# Binder design against Acetobacter europaeus plasmid pAEU601 sequence

The target was the protein listed as Acetobacter europaeus plasmid pAEU601 sequence, from Komagataeibacter europaeus.

Target sequence: MSFNVNDLSKDLRAFWNSNGQNTSKINANYAKRLRLALTHLYYARTQGDIAFPAPKDWRFHKLQGHENRYSIDVTGNARLHFDIVGADNGVVADITFFDPH

Starting minibinder: QSEEALVDLYNEFLDAFPNGPEEFSKSFLDRNRDVVARFSPEARASLEHMVRLMADRTPRGRPQLEAFLERIRAAA

The predicted pose of the binder on its target:
């Protein structure tokens, strides 16, 4: 269940396209863990692959009150939210990063 | 601790990936011998999982990535 760069919010695109090196649009303190989270989400084949811990329990879960929107914990209170469109091996879309500061 | 060392390791691997995983696996063991020896089974499984997902998308590099996984297991 890979994603296209256009599925990323604008703030994430420069970061992802630079292989994690360009932190001008994100809090650099989260860069190492955000890079891992995005990489894991990109290479996952199924929801089970997203749920598998790396390197910590990401608390992969569906957001309450949403049909197909999901969350993983990147670090502290920072979250990635995204849609999964389709079955277990569906497409990841509309990826946003919630940085509490 | 094991989590932070694993995060640093993943980032070093992603930085080195264009040069091939063989160079990374040797440097990893030389630099991190004590940390790798203390990895829990869960930490090793987490590393193996990530590397396998990347290997599925990188057919040319798969043999090197699989060799790297064997070195991680053997370091226990």
């Amino acid at each position: 269940m890979s994603f296209n760069v256009n599925d990323l919010s604008k703030d994430l695109r420069a970061f992802w396209n630079s292989n994690g090196q360009n932190t001008s649009k994100i809090n650099a303190n989260y860069a190492k863990r955000l890079r891992l989270a995005l990489t894991h989400l990109y290479y996952a084949r199924t929801q089970g692959d997203i749920a598998f811990p790396a390197p910590k329990d990401w608390r992969f879960h569906k957001l309450q009150g949403h049909e197909n929107r999901y969350s993983i914990d990147v670090t502290g209170n920072a979250r990635l939210h995204f849609d999964i469109v389709g079955a277990d091996n569906g497409v990841v879309a509309d990826i946003t990063f919630f940085d509490p500061h | 601790q094991s989590e932070e060392a694993l995060v640093d390791l993943y980032n070093e691997f992603l930085d080195a990936f264009p040069n091939g995983p063989e160079e990374f696996s040797k440097s990893f063991l030389d630099r991190n011998r004590d940390v790798v020896a203390r990895f829990s089974p869960e930490a090793r499984a987490s590393l193996e999982h990530m590397v396998r997902l990347m290997a599925d998308r990188t057919p040319r590099g798969r043999p090197q990535l699989e060799a790297f996984l064997e070195r991680i297991r053997a370091a226990a």

All structures and binding effects described here were predicted by computation, and none was measured.

## Binder helices 1 and 2

Under V7->Q, predicted binding to the target was worse. In binder helix 1, V7 had nestled against target K32, R33, L36 and P55. Glutamine hydrogen-bonded to R33 but lost P55, suggesting that a compact nonpolar side chain fitted better.

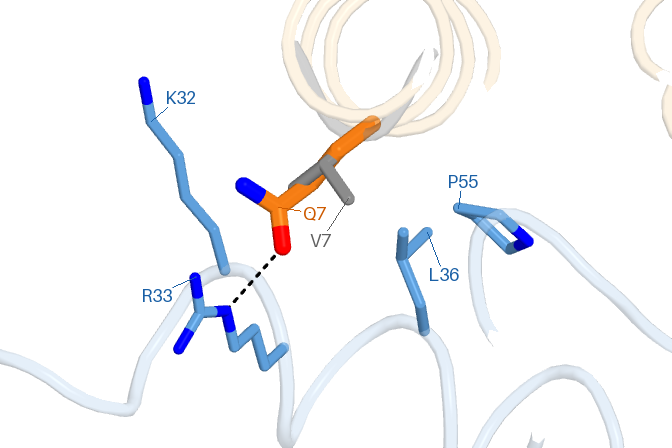
V7->Q beside target K32, R33, L36 and P55, with the old side chain gray, the new one orange and target residues blue. These views use one predicted model apiece and draw its polar contacts as dashes; a bond that most other predictions lack is treated as absent in the text.

When E23->N was introduced, the predicted verdict was essentially no change. Neither side chain made lasting contact with the target from this helix 2 position, and the parent sequence was retained.

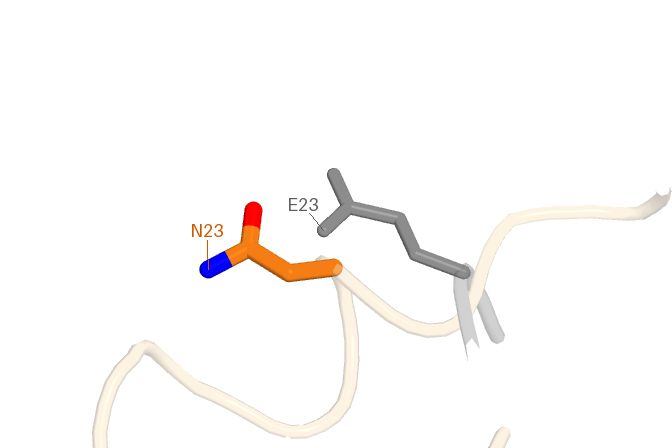
E23->N, with the old binder superimposed on the new pose and no target residue near enough to draw.

The V7->F variant was predicted to be an impaired binder. The ring reached target R33, L36 and P55 but lost K32, and binder E3 lost its salt bridge to R33. Both replacements for valine were longer, so size probably mattered here.

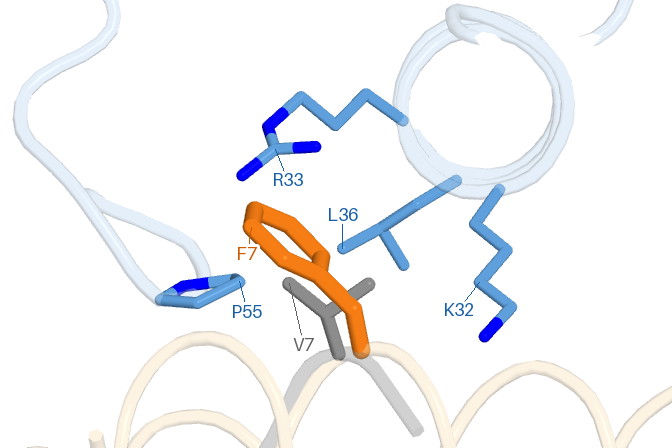
V7->F with target K32, R33, L36 and P55.

Binding under D15->K was predicted to be impaired. D15, in helix 1, had formed a salt bridge with target R35, which the like-charged lysine only grazed. Binder N11 also lost a hydrogen bond to R35, so reversing the charge seemed to unsettle neighbouring contacts too.

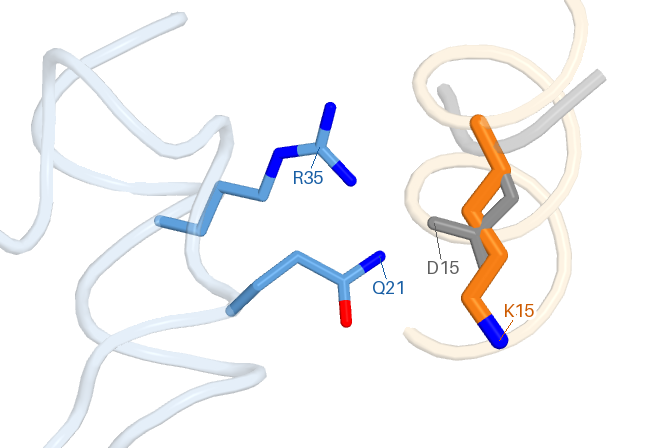
D15->K with target Q21 and R35.

With L14->H, predicted affinity went down. L14, also in helix 1, had rested against target R35 and T39. Histidine stayed against both and hydrogen-bonded to them, while binder M50 gained contact with T39. The contacts did not explain the decline, although burying a polar ring may have carried a cost.

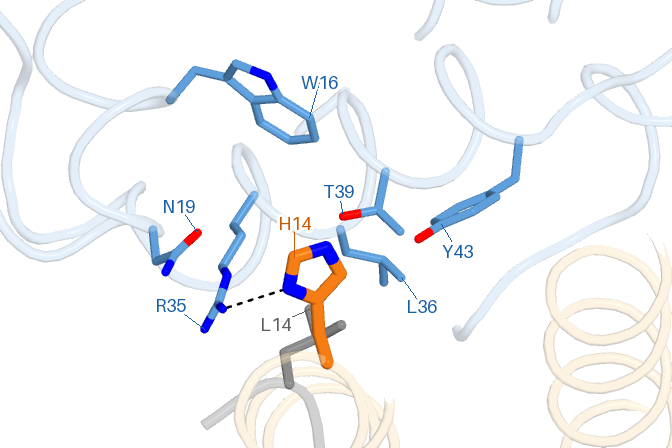
L14->H with target W16, N19, R35, L36, T39 and Y43.

## Binder helix 3 and the following loop

Under S46->V, predicted binding was better. In helix 3, serine had touched target A54 and hydrogen-bonded to the backbone of P53. Valine traded that bond for nonpolar contact along P53, A54 and P55, a loop with hydrophobic side chains that plausibly favored the exchange.

Elsewhere, binder Y10 gained target T39 and binder H49 gained P53. Binder L6 and V7 lost P55, while binder E3 lost its bridge to R33 and approached the like-charged target D57. Despite these costs, this design became the parent sequence.

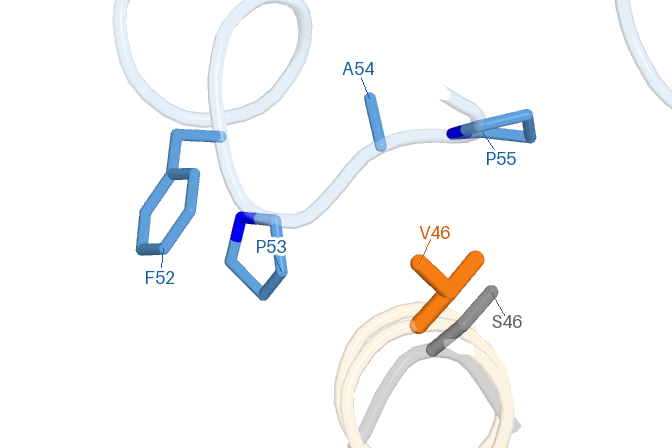
S46->V with target F52, P53, A54 and P55.

When V46->F followed, the predicted verdict was improvement. Phenylalanine kept valine's contacts with target A54 and P55 and extended to L36, H40 and W58, while binder M50 gave up P55 and W58. The ring apparently filled a hydrophobic recess that valine could only partly occupy. F46 was carried forward.

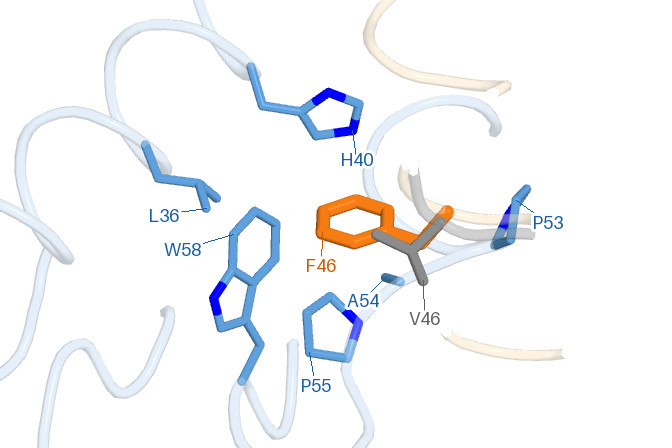
V46->F with target L36, H40, P53, A54, P55 and W58.

The T58->E variant was predicted to be an improved binder. In the loop after helix 3, threonine had made no persistent contact with the target. The longer glutamate lay against target Y43 and hydrogen-bonded to it, probably benefiting from both reach and a polar tip. E58 joined F46 in the parent sequence.

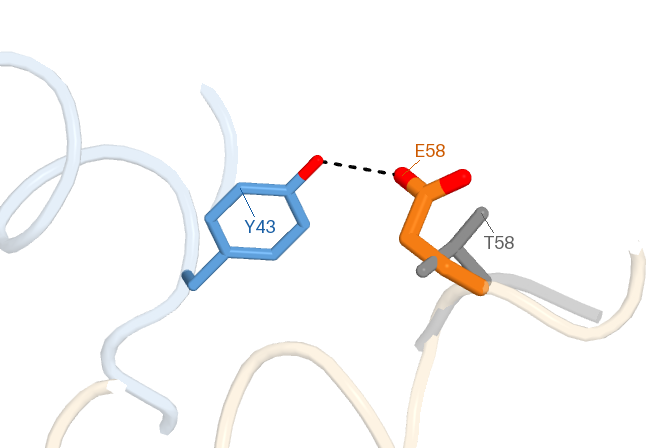
T58->E with target Y43.

Binding under L53->Y was predicted to be severely impaired. From helix 3, L53 had fitted against target Y43, R45 and D49. Tyrosine added a hydrogen bond to D49 but lost R45, and binder M50 shifted from target L36 to T39. The ring may have been too bulky to sit as leucine did.

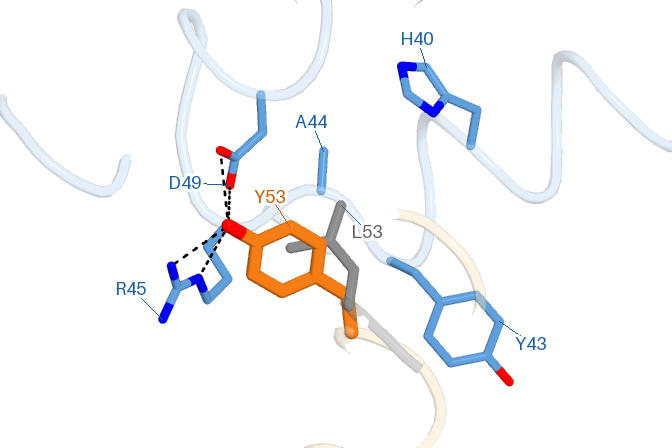
L53->Y with target H40, Y43, A44, R45 and D49.

With A45->F, predicted affinity fell sharply. The helix 3 alanine had only brushed target P53, whereas phenylalanine leaned on target F52. Binder M50 again traded L36 for T39, hinting that the new aromatic contact disturbed the seating of the helix.

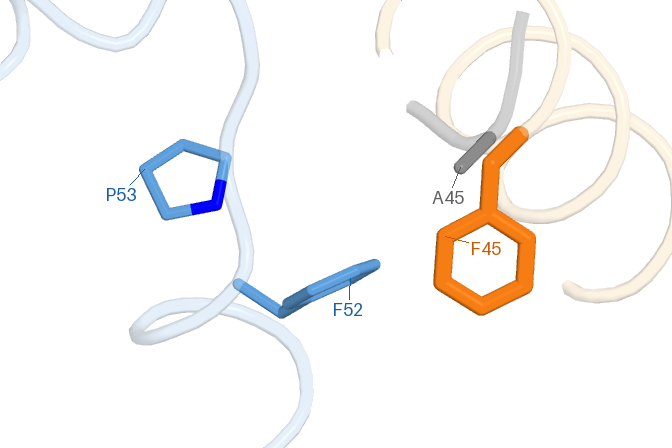
A45->F with target F52 and P53.

Under M50->N, predicted binding was far worse. Methionine had extended from helix 3 to target L36 and H40, while the shorter, polar asparagine made only a hydrogen bond to H40. Binder Y10 lost target T39, although binder R57 gained a hydrogen bond to the backbone of target M1. The new polar bonds apparently could not replace the hydrophobic contact.

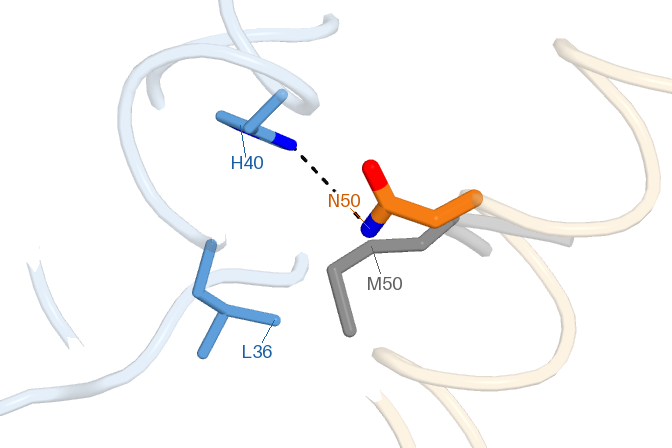
M50->N with target L36 and H40.

## Polar contacts of binder helix 1

When E3->Q was introduced, the predicted verdict was severe impairment. In the parent sequence, E3 near the start of helix 1 had regained its salt bridge to target R33, while still lying close to the acidic target D57. Glutamine removed that repulsion and hydrogen-bonded to D57, but gave up the bridge, which seemed to matter more.

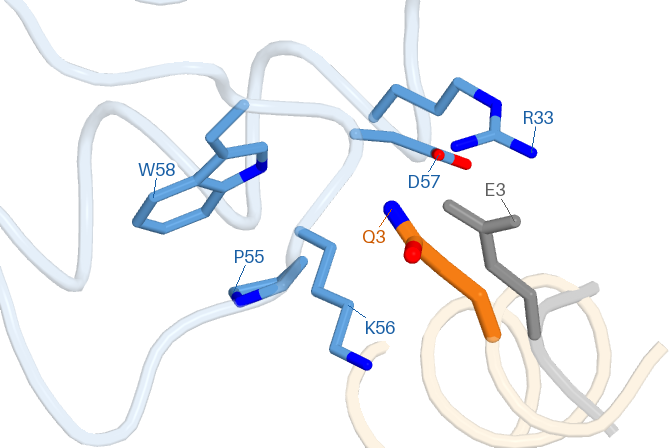
E3->Q with target R33, P55, K56, D57 and W58.

The N11->Q variant was predicted to be a much poorer binder. N11 had lain against target K32, hydrogen-bonding to its backbone and, through both side chain and backbone, to target R35. Glutamine, one methylene longer, kept a bond to R35 but lost those involving either backbone. Binder M50 also moved from L36 to T39. The site appeared sensitive to length.

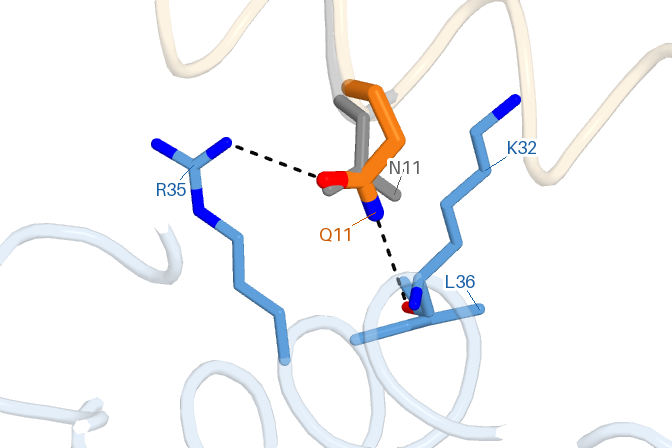
N11->Q with target K32, R35 and L36.

Binding under E3->W was predicted to be impaired. Tryptophan settled against target P55 and abandoned the salt bridge to R33. The decline was smaller than with glutamine, perhaps because the nonpolar contact offered partial compensation.

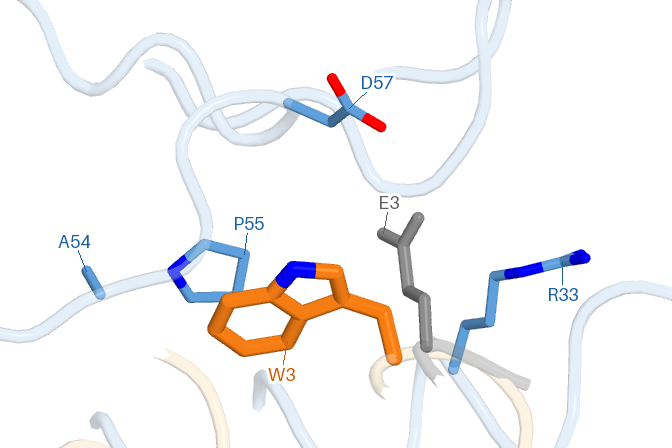
E3->W with target R33, A54, P55 and D57.

With E3->K, predicted affinity dropped steeply. Lysine turned the repulsion from target D57 into a salt bridge, but no longer paired with R33. Every swap here had sacrificed that pairing, suggesting that R33 was the more valuable partner.

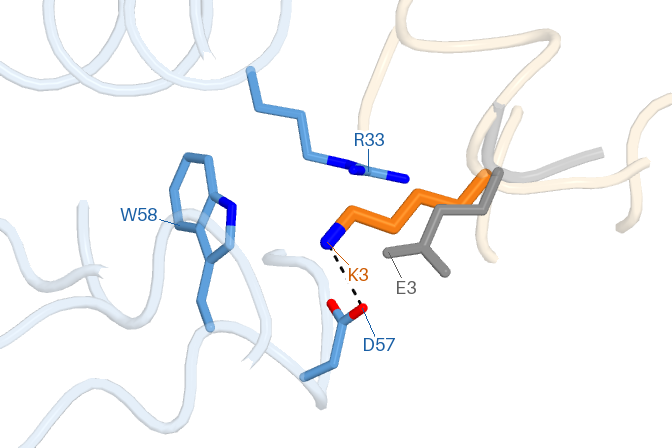
E3->K with target R33, D57 and W58.

## Around target Y43 and R35

Under L53->W, predicted binding was far worse. Tryptophan kept target Y43 and D49 and added H40, A44 and P53 but, like tyrosine, lost R45. Binder H49 also lost its contact and backbone hydrogen bond with target D49. Both aromatic swaps pointed to limited room at this position, however much surface the ring touched.

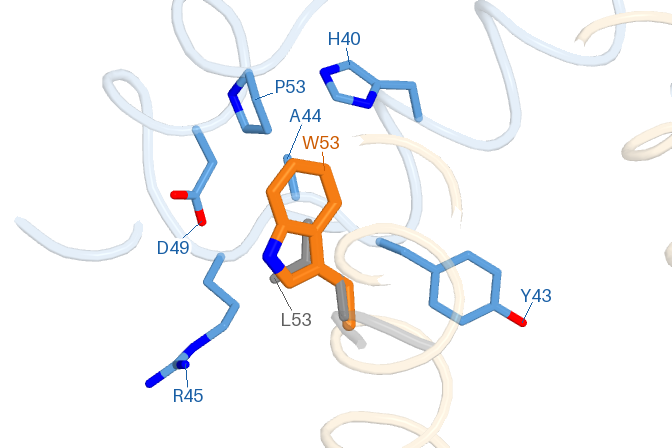
L53->W with target H40, Y43, A44, R45, D49 and P53.

When N11->E was introduced, the predicted verdict was a large impairment. Glutamate formed a salt bridge with target R35 and still touched K32, but asparagine's hydrogen-bond network was gone, and binder M50 lost target L36. Like glutamine, glutamate was probably too long to bond to the K32 backbone, and its favorable charge did not compensate.

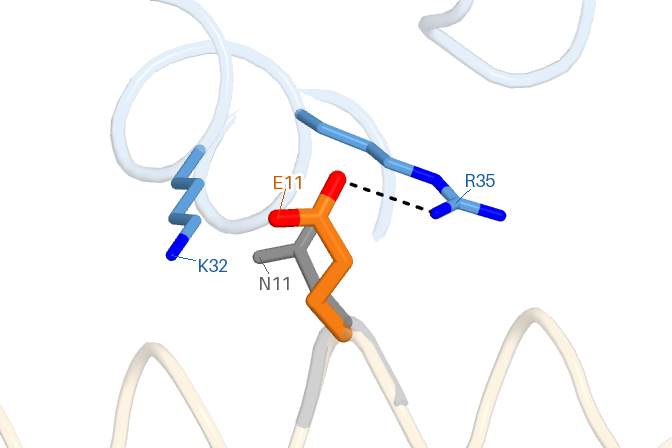
N11->E with target K32 and R35.

The R57->W variant was predicted to be a far weaker binder. At the end of helix 3, arginine had lain against target Y43 and hydrogen-bonded to the backbone of Y42. Tryptophan still touched Y43 but bonded to that residue's backbone instead. Losing the Y42 bond or the positive charge may have mattered, though so modest a contact change did not clearly explain the size of the drop.

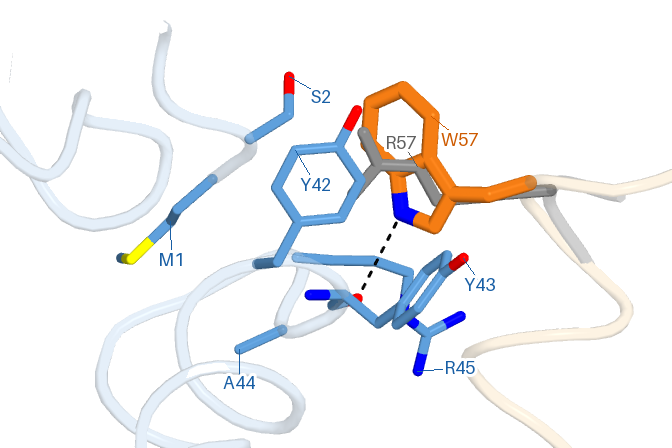
R57->W with target M1, S2, Y42, Y43, A44 and R45.

Binding under E58->M was predicted to be greatly impaired. Methionine preserved the loop's contact with target Y43 but lost the hydrogen bond. Taken with the earlier threonine, this suggested that the position needed both length and a good hydrogen-bond acceptor.

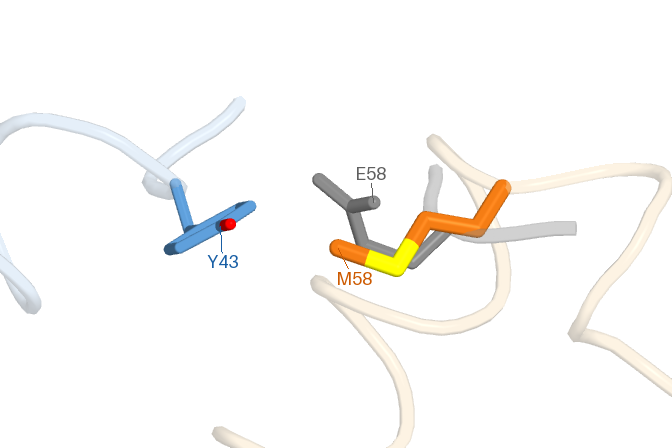
E58->M with target Y43.

## What the target wants from a binder

The best design carried S46->F/T58->E, with F46 reached by way of valine. It was predicted to bind far better than the starting minibinder, and its modelled interface was confident.

Final sequence: QSEEALVDLYNEFLDAFPNGPEEFSKSFLDRNRDVVARFSPEARAFLEHMVRLMADREPRGRPQLEAFLERIRAAA

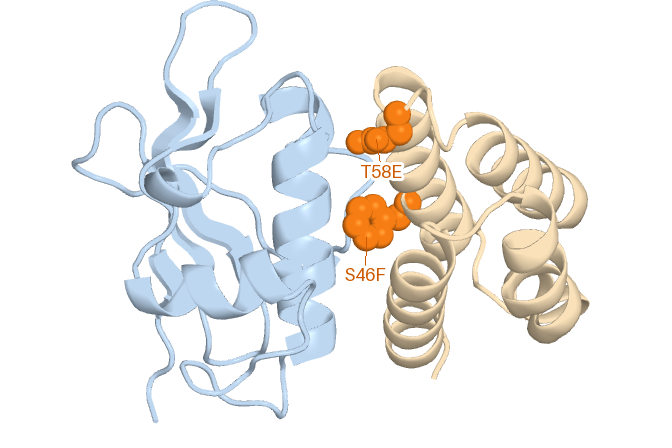
The final complex, with the target pale blue, the binder pale orange and side chains that differ from the start shown as orange spheres.

Along binder helix 1, the predictions favored acids facing the target's basic residues: E3 with R33 and D15 with R35. Binder D8 also paired with target K32, though it was never varied. Among these charges, the favored residues were a compact V7, a nonpolar L14 and a short amide, N11, able to bond to both R35 and the K32 backbone.

In binder helix 3, the predictions favored a large aromatic at position 46, set among target L36, H40, W58 and the P53 to P55 loop. They also favored a long hydrophobic M50, a small A45 and leucine at position 53. Around target Y42 and Y43, they favored the long, hydrogen-bonding side chains of binder R57 and E58.

The swaps to avoid, by these predictions, were aromatics at binder positions 7, 45, 53 and 57, polar replacements at 7, 14 and 50, and longer side chains at 11. Removing the acid at 3 or 58, or reversing it at 15, was also unfavorable. New hydrogen bonds and salt bridges generally did not pay when they displaced contacts that already fitted well.